# Nanobody substitutions against a Hephaestia hemagglutinin

This site on hemagglutinin from Hephaestia asks a binder to cover exposed hydrophobic side chains while accommodating the many arginines and lysines around them. Those basic residues offer both charged tips to pair with and aliphatic stems to lean against, but burying a charge without a partner is costly.

The target, possibly one domain of the full protein: MADPRWVPARIAYEQDVRALAGEARRREAEGESPEAIARDLVRRRNALKQRFRADDDPGVVALMEQRNRLKYGDPIGPDADWLFRKYRSWEAVIAAACRPARIAPS

The starting nanobody (VHH): EVQLVESGGGLVQAGGSLRLSCAASGSSVSTHETGWYRQAPGKQRVVVASIDSEGLTLYSNSVKGRFTISRDNAKNTVYLQMNSLKPEDTAVYYCWLIDEDDILYWGQGTQVTVSS

Structure prediction before any mutation:
């Protein structure tokens, strides 16, 4: 179970990321390019994640940054191009950007 | 609930070998990224190795060529083969798993002590 000190920041982060799903649905309905939506939402999700980490368990943050550097070449997470190479679909990249990346309970 | 149980640690002389095991339950090692990190007394946690769902392995530079991560999907178990052990490898070794919701889990750890 996660240390209670970081629970409020985690909840706020998850709420902010879930809000991106509603925005994605609206922009898709308005005809915006899936690639453009995906690139924007991935940048914004990574920005949210970076802000959340300032308020998270620093030991967990340091471990996940090491793993992210090994896997993605970036301490925060994958960019849109990395995700597109994995999923081969901008719609799938959008879906991934809208699901909160959880950091392990300590 | 995902649970990870490490085993196989112990005391070994420098130059020796050990194989660590990580038995997973509540999630599958075949479809999720798993790996190992270690923590020596008074030091920060350090990523050692990982293996993703596609079988791609990654190693930290300090263990590359000496350690091998592998898995046995039928036993739902991840292994770390550690060869050419050095005193600097002395640490508690923890297995980790990242589930489909990107939640990171780890176990209780297993002590590895390498004597000179």
């Amino acid at each position: 179970m996660a240390d209670p000190r970081w629970v409020p920041a985690r909840i706020a982060y998850e709420q902010d990321v879930r809000a991106l799903a509603g925005e994605a649905r609206r922009r898709e309905a308005e005809g915006e390019s899936p690639e453009a939506i995906a690139r924007d939402l991935v940048r914004r999700r990574n920005a949210l994640k970076q802000r959340f980490r300032a308020d998270d368990d620093p030991g967990v943050v340091a471990l996940m940054e090491q793993r992210n550097r090994l896997k993605y070449g970036d301490p925060i997470g994958p960019d849109a191009d990395w995700l597109f190479r994995k999923y081969r679909s901008w719609e799938a990249v959008i879906a991934a950007a809208c699901r909160p990346a959880r950091i392990a309970p300590s | 609930e995902v649970q990870l149980v490490e085993s196989g640690g112990g005391l070994v002389q420098a130059g020796g070998s050990l194989r660590l095991s990580c038995a997973a339950s509540g999630s599958s090692v075949s479809t999720h990224e798993t790996g190992w990190y270690r923590q020596a007394p008074g030091k920060q946690r350090v990523v050692v190795a990982s293996i993703d769902s596609e079988g791609l392995t990654l190693y930290s530079n300090s263990v590359k060529g000496r350690f091998t991560i592998s898995r046995d999907n039928a036993k739902n178990t991840v292994y770390l083969q550690m060869n050419s052990l050095k005193p600097e490898d002395t640490a508690v070794y923890y297995c980790w798993l990242i589930d489909e919701d990107d939640i990171l889990y780890w176990g209780q750890g297993t002590q590895v002590t390498v004597s000179s």

All structures and outcomes here are computed, and none has been confirmed by experiment. Numbering is sequential along each chain and follows no antibody scheme. Substitutions are always in the binder and are made on the working design, the best one so far.

At the start, binder Tyr37, Arg45, Val47, Leu58 and Trp96 lie along the target helix bearing Leu63, Gln66, Arg67, Leu70 and Lys71. The far end of the binder's CDR3 loop meets the target's C-terminal tail.

1. E33Y+Y105M underperforms the starting design in silico. Binder Glu33, in CDR1, forms salt bridges with target Arg67 and Lys71, whereas binder Tyr105 only grazes target Ala104. The variant cannot be placed reliably on the target, so its contacts are unknown. Losing the carboxylate is a plausible cause, though the substitutions are not separated.

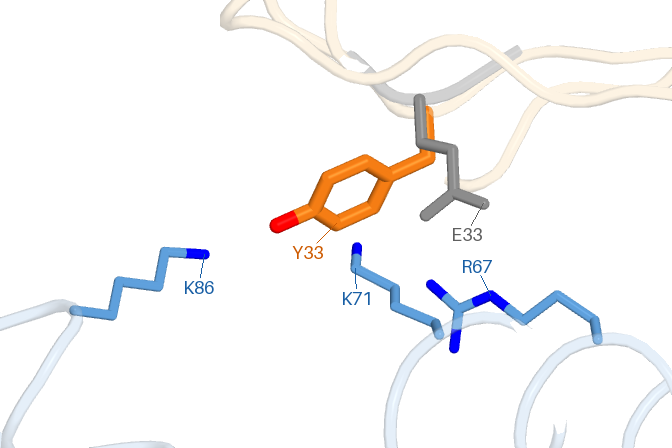
E33Y is laid onto the earlier pose, with the old side chain gray, the new one orange, and target Arg67, Lys71 and Lys86 blue. Here and below, any dashes link polar atoms that lie close in one sampled model; the text goes by what most predictions agree on, which may be fewer bonds.

2. I98T+I103V is predicted to boost binding greatly and becomes the working design. The binder's isoleucines 98 and 103 rest on target Arg67 and Arg102, respectively. Their smaller replacements make only glancing contact, threonine with target Met64 and Arg67, valine with target Arg10. The nanobody shifts, pairing its Glu100 with target Arg99 and hydrogen-bonding its Asp101 to target Tyr13. The benefit probably comes from this reseating of CDR3.

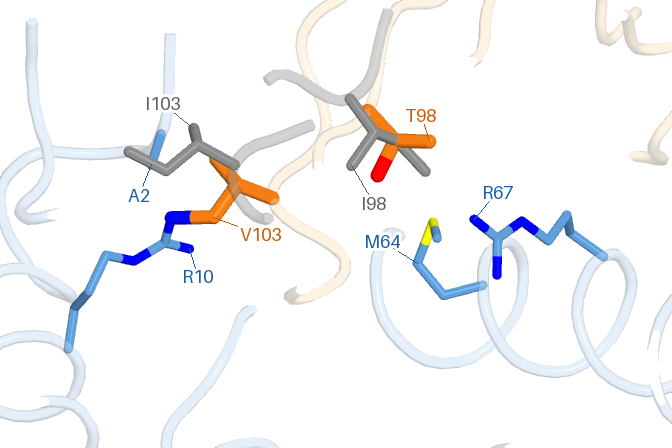
I98T+I103V is shown with target Arg10, Met64 and Arg67, the old binder laid onto the new pose.

3. With T31D+H32N+E54D+V103I, computed binding goes up, and all four substitutions are carried forward. In a shifted pose, the restored binder Ile103 lies against target Leu63 and Met64, a good hydrophobic match. Binder Asp31 gains a backbone hydrogen bond with target Arg102, binder Asp54 keeps the salt bridge to target Lys86, and binder Asn32 has no steady partner. Binder Asp99 also pairs with target Arg10. No single substitution can take the credit.

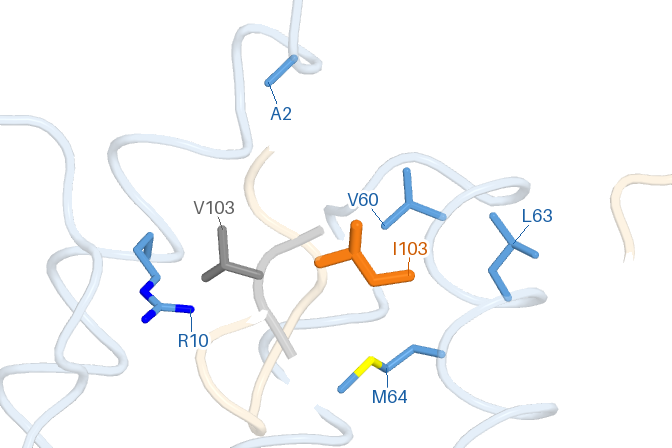
V103I is shown with target Arg10, Val60, Leu63 and Met64.

4. N32Y+Y59F+D102G+L104T is expected to be a weaker binder than the working design. Binder Asp102 contacts target Trp6 and Phe52, and binder Leu104 also leans on that tryptophan. Glycine and threonine leave only light contacts around target Met64, and binder Ile103 leaves its hydrophobic patch. These losses seem to outweigh the new packing of binder Tyr32 against target Arg102, while binder position 59 changes little.

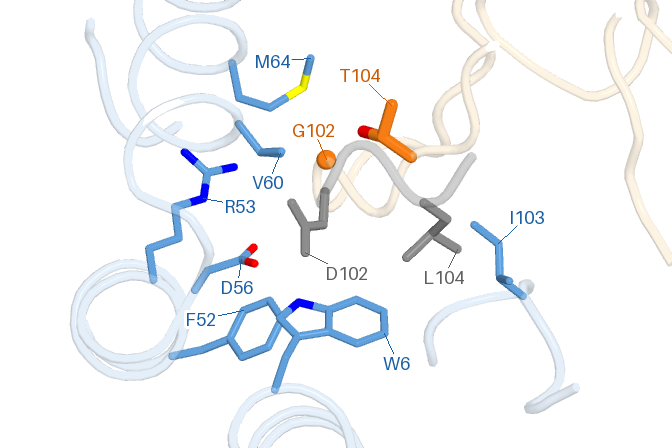
D102G+L104T is shown with target Trp6, Phe52, Arg53, Asp56 and Met64.

5. L97Y+I103K sends computed binding sharply down. Binder position 97 has no steady target contact with either side chain. At binder position 103, lysine lies against target Trp6 and Ala104, where isoleucine covers target Leu63 and Met64, and the pose moves. A charge probably suits that patch poorly, although an indirect effect of the tyrosine cannot be excluded.

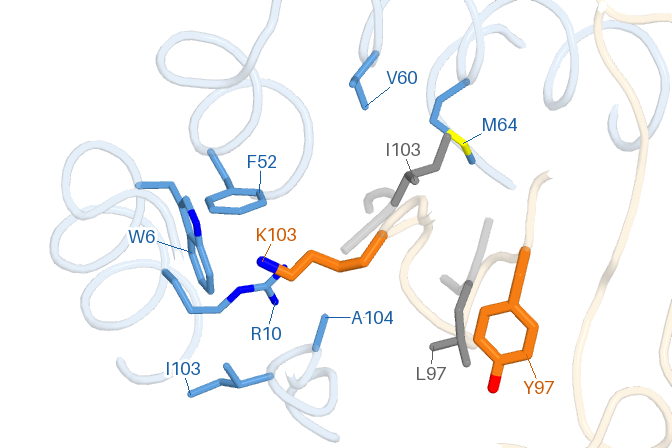
L97Y+I103K is shown with target Trp6, Met64 and Ala104.

6. Y59D+D101L is predicted to impair binding severely. Binder Asp101 forms salt bridges with target Arg45 and Lys49 and a hydrogen bond with target Tyr13. A leucine side chain can do neither, and merely brushes that tyrosine in an altered pose. Binder position 59 loses only a faint contact with target Leu70, so the dismantled polar network is the likelier cause.

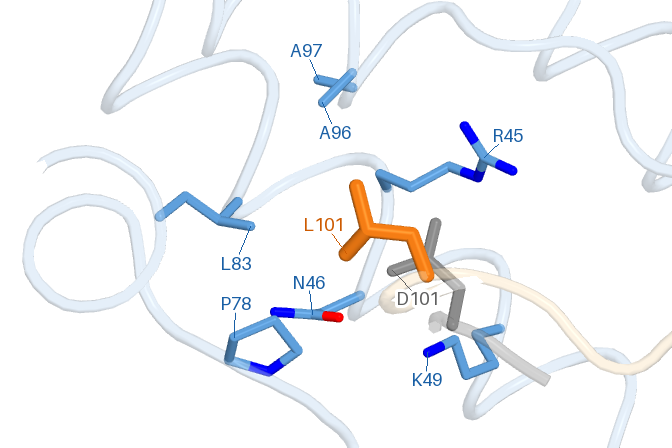
D101L is shown with target Arg45, Lys49, Pro78 and Leu83, the old binder laid onto the new pose.

7. Y59I+T98P outperforms the working design in silico and replaces it. Neither new side chain makes much contact: binder Ile59 skims target Leu70, and binder Pro98 skims target Met64 and Arg67. Elsewhere, binder Asn32 gains a hydrogen bond to target Arg102 and binder Arg45 to the backbone of target Gly59, while some CDR3 contacts disappear. Proline may stiffen the loop in a useful shape, but the direct contacts do not explain the gain.

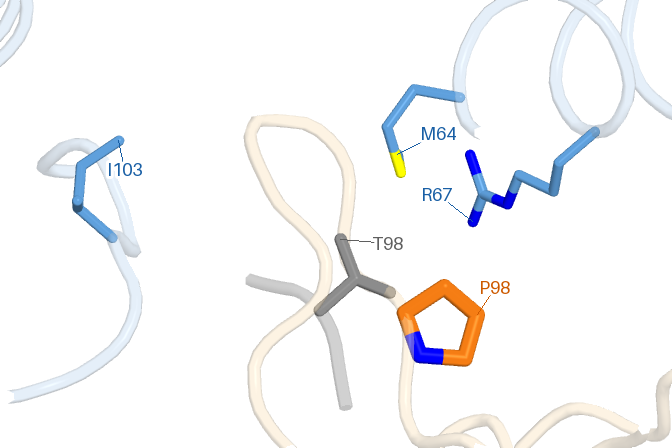
T98P is shown with target Met64, Arg67 and Ile103.

8. D54P+E100F+D101T+D102N is expected to be a much weaker binder. Each substitution removes an acid from a salt bridge: binder Asp54 with target Lys86, binder Glu100 with target Arg67, binder Asp101 with target Arg45, and binder Asp102 with target Arg10. The pose changes, and the new phenylalanine settles against target Lys49. Such packing apparently cannot repay so much lost charge pairing on a basic surface.

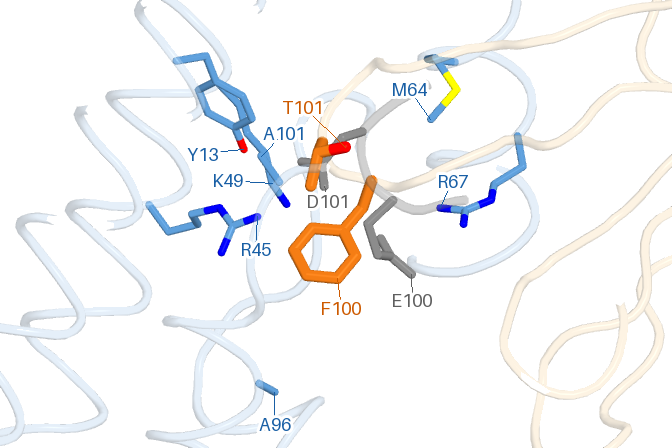
E100F+D101T is shown with target Tyr13, Arg45, Lys49, Arg67 and Ala101.

9. For D52E+L58E+D99W+D101Q, computed binding falls steeply. Binder Glu52 preserves the salt bridge to target Lys71, but binder Glu58 no longer lies against that lysine. Binder Trp99 gives up the aspartate's pairing with target Arg99 and Arg102. As the nanobody moves, its Gln101 trades the network around target Tyr13 and Arg45 for target Lys49 and Pro78. Any of these changes could contribute.

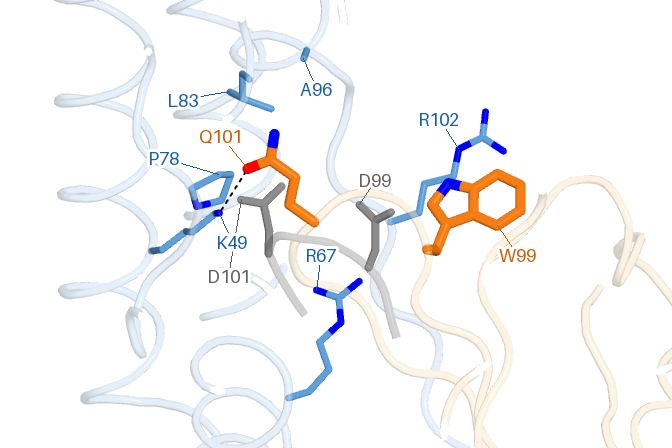
D99W+D101Q is shown with target Lys49, Pro78 and Arg102, the old binder laid onto the new pose.

10. L58D+P98A underperforms in silico by a wide margin. Binder Asp58, in CDR2, still touches target Leu70 and Lys71, but puts a carboxylate where leucine offers a nonpolar surface. Binder Val47 and Trp96 also lose their packing against target Leu70 and Leu63, respectively. Binder Ala98 only grazes target Arg67 and lacks proline's rigidity, so poorer helix coverage and a looser loop are both plausible.

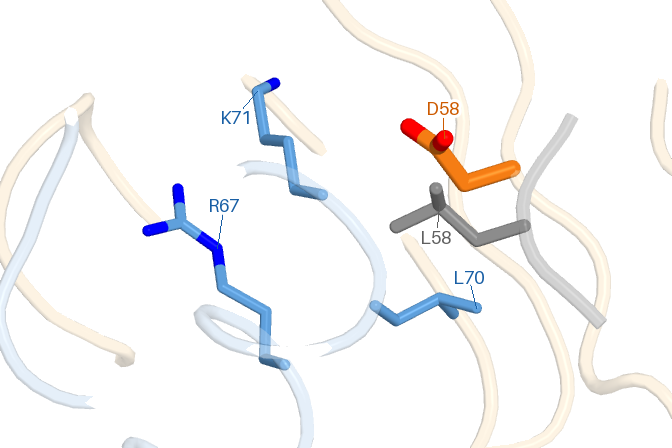
L58D is shown with target Arg67, Leu70 and Lys71.

11. L58F+Y105F is predicted to diminish binding. Both binder positions keep their partners, target Leu70 and Lys71 for the first and target Pro105 for the second. However, binder Val47 comes off target Leu70, and binder Glu100 loses its salt bridge to target Arg67. The larger ring in CDR2 may disturb its neighbours, though the missing tyrosine hydroxyl could matter too.

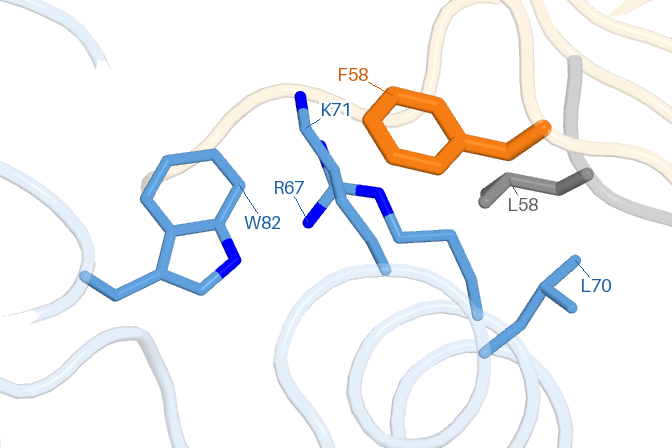
L58F is shown with target Arg67, Leu70, Lys71 and Trp82.

12. D101N is predicted to improve binding and joins the working design. Binder Asp101 engages target Tyr13 and pairs with target Arg45. Asparagine instead lies against target Arg45 and Lys49, hydrogen-bonding to that lysine and to the backbone of target Ala96. An amide can donate hydrogen bonds as well as accept them, which may suit this spot better than a charge. Farther away, binder Ser53 gains a hydrogen bond to target Lys86.

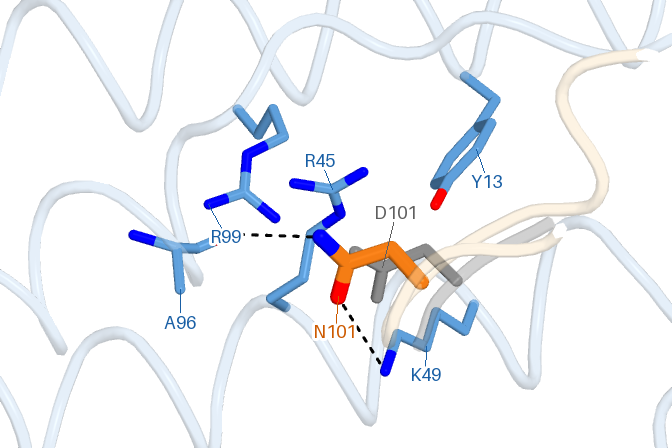
D101N is shown with target Tyr13, Arg45, Lys49 and Ala96, the old binder laid onto the new pose.

13. With E100D+I103V, computed binding drops a long way. Binder Glu100 reaches across target Pro78 and Leu83 and bonds with target Tyr87 and Arg99, whereas the shorter aspartate turns to target Arg67, Lys71 and Tyr72. Binder Val103 loses isoleucine's packing against target Met64 and its backbone hydrogen bond with target Ala104. The same valine is part of the large gain in design 2, so any cost it carries probably depends on the surrounding loop.

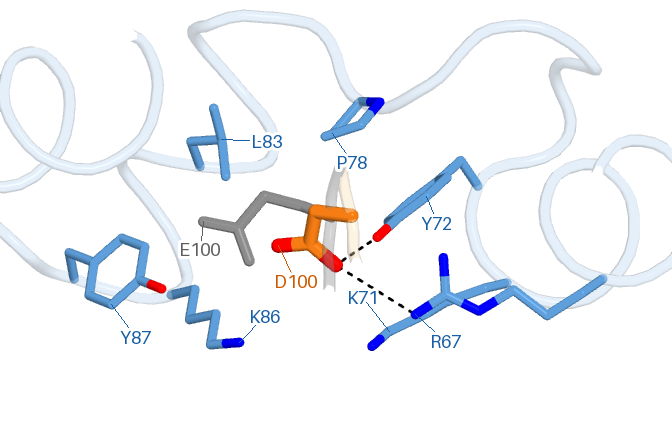
E100D is shown with target Arg67, Lys71, Tyr72, Pro78, Leu83 and Tyr87.

14. S53P is expected to give a far weaker binder. Binder Ser53 hydrogen-bonds to target Lys86, while proline makes no lasting contact, and the adjacent binder Asp54 loses its salt bridge to the same lysine. Proline removes the hydroxyl and constrains the backbone, either of which could loosen the hold of CDR2.

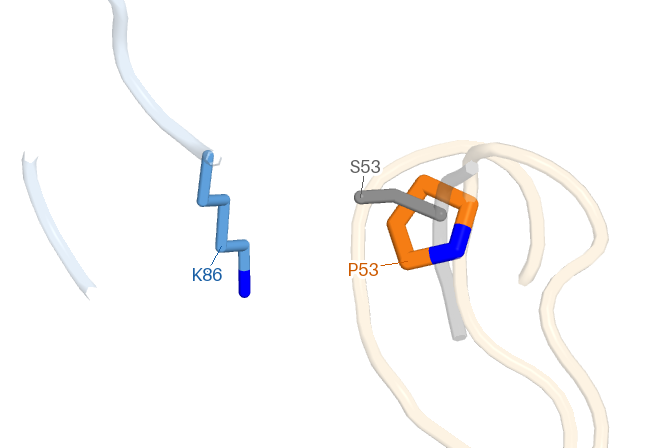
S53P is shown with target Lys86.

15. P98F+I103Q underperforms heavily in silico. Binder Phe98 adds target Met64 to proline's contact with target Arg67, but binder Gln103 surrenders that methionine and the backbone bond to target Ala104. The pose shifts, and binder Trp96 leaves target Leu63. Added bulk at one position and polarity at the other may together unseat CDR3.

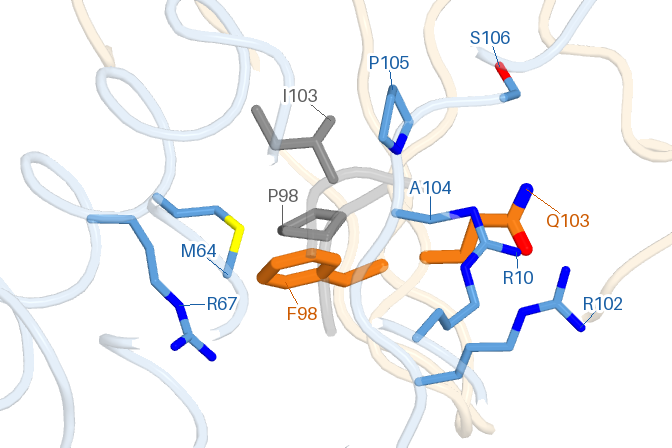
P98F+I103Q is shown with target Arg10, Met64, Arg67 and Ala104, the old binder laid onto the new pose.

16. D102N is predicted to diminish binding markedly. In the working design, binder Asp102 hydrogen-bonds to target Tyr13 and pairs with target Arg45, the role formerly played by binder Asp101. Asparagine loses these partners and rests against target Glu14 in a changed pose. The exchange that helps one position earlier is costly here, probably because it removes the acid now serving that arginine.

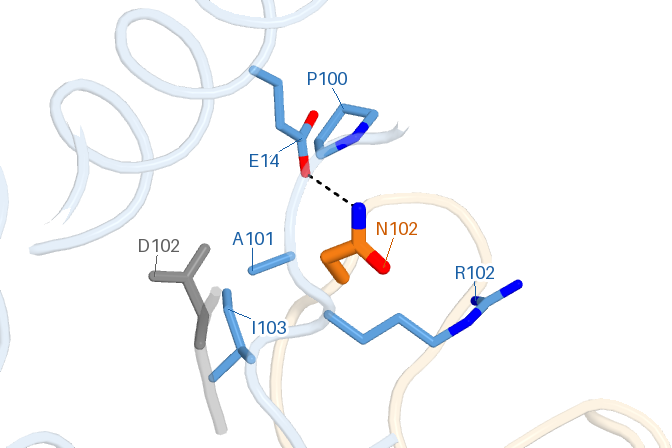
D102N is shown with target Glu14, Ala101, Arg102 and Ile103, the old binder laid onto the new pose.

17. W96H brings computed binding down sharply. The indole of binder Trp96 spans target Leu63 and Arg67, while the smaller, more polar histidine holds neither. Binder Asp102 also loses packing against target Tyr13, as does binder Trp106 against target Val60. The large ring seems both to cover the helix and to support the rest of CDR3.

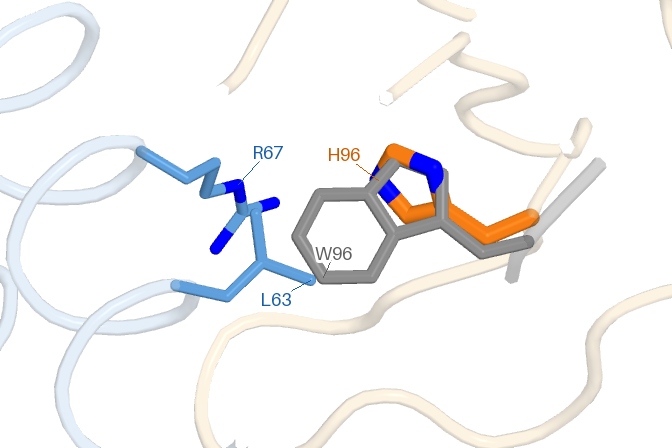
W96H is shown with target Leu63 and Arg67.

18. E100D+N101D is predicted to impair binding. Binder Asp100 again abandons target Pro78, Leu83, Tyr87 and Arg99 for target Arg67 and Tyr72. Binder Asp101 returns to target Tyr13 and pairs with target Arg45, giving up the amide's bonds to target Lys49 and Ala96. Reversing design 12 could account for the decline by itself, so the cost of shortening the glutamate remains uncertain.

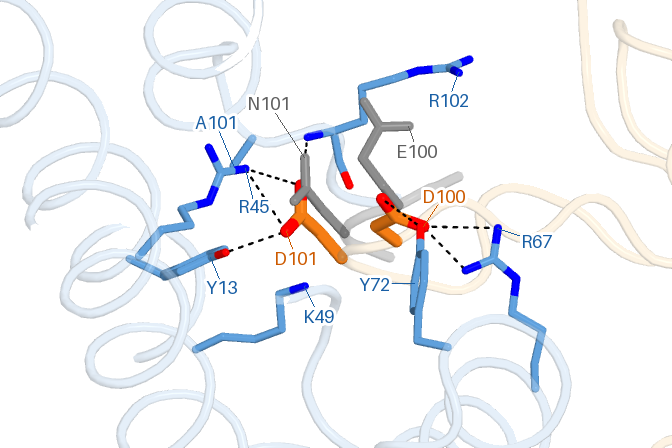
E100D+N101D is shown with target Tyr13, Arg45, Lys49, Arg67 and Tyr72, the old binder laid onto the new pose.

Design 12 is the best overall. It has a confidently modelled interface and is expected to be a much stronger binder than the start, from which it differs by T31D+H32N+E54D+Y59I+I98P+D101N.

Its sequence: EVQLVESGGGLVQAGGSLRLSCAASGSSVSDNETGWYRQAPGKQRVVVASIDSDGLTLISNSVKGRFTISRDNAKNTVYLQMNSLKPEDTAVYYCWLPDENDILYWGQGTQVTVSS

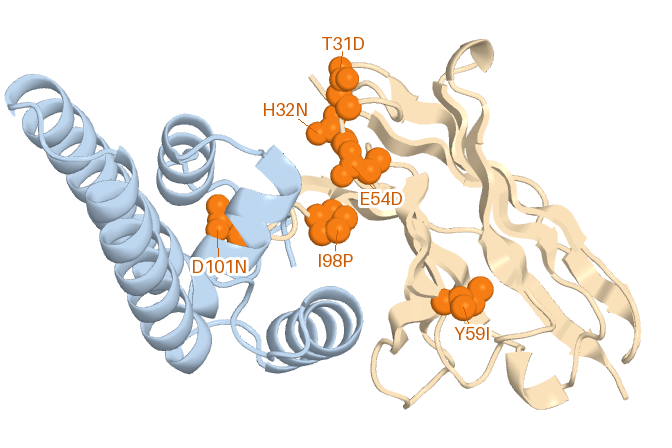
The final complex shows the target in pale blue and the binder in pale orange, with side chains that differ from the start as orange spheres.

Against this target, the predictions favor a hydrophobic centre surrounded by well-placed polar groups. Binder Tyr37, Val47, Leu58, Trp96, Ile103 and Trp106 cover the target helix from Val60 to Lys71. The evidence for a large aromatic at binder position 96 is direct. The preferences for leucine at 58, proline at 98 and isoleucine at 103 rest on combined substitutions.

Around that centre, the predictions favor acids facing the target's bases: binder Glu33 and Asp52 at target Lys71, binder Asp54 at target Lys86, binder Asp99 and Glu100 at target Arg99, and binder Asp102 at target Arg45. Single substitutions support the charge at binder position 102, a hydrogen-bonding serine at 53 and a neutral asparagine at 101, so placement appears to matter more than total negative charge. The predictions argue against proline at binder position 53, histidine at 96 and neutralizing 102. Less directly, they disfavor acidic or aromatic residues at 58, long polar side chains at 103, and removing several interface acids at once.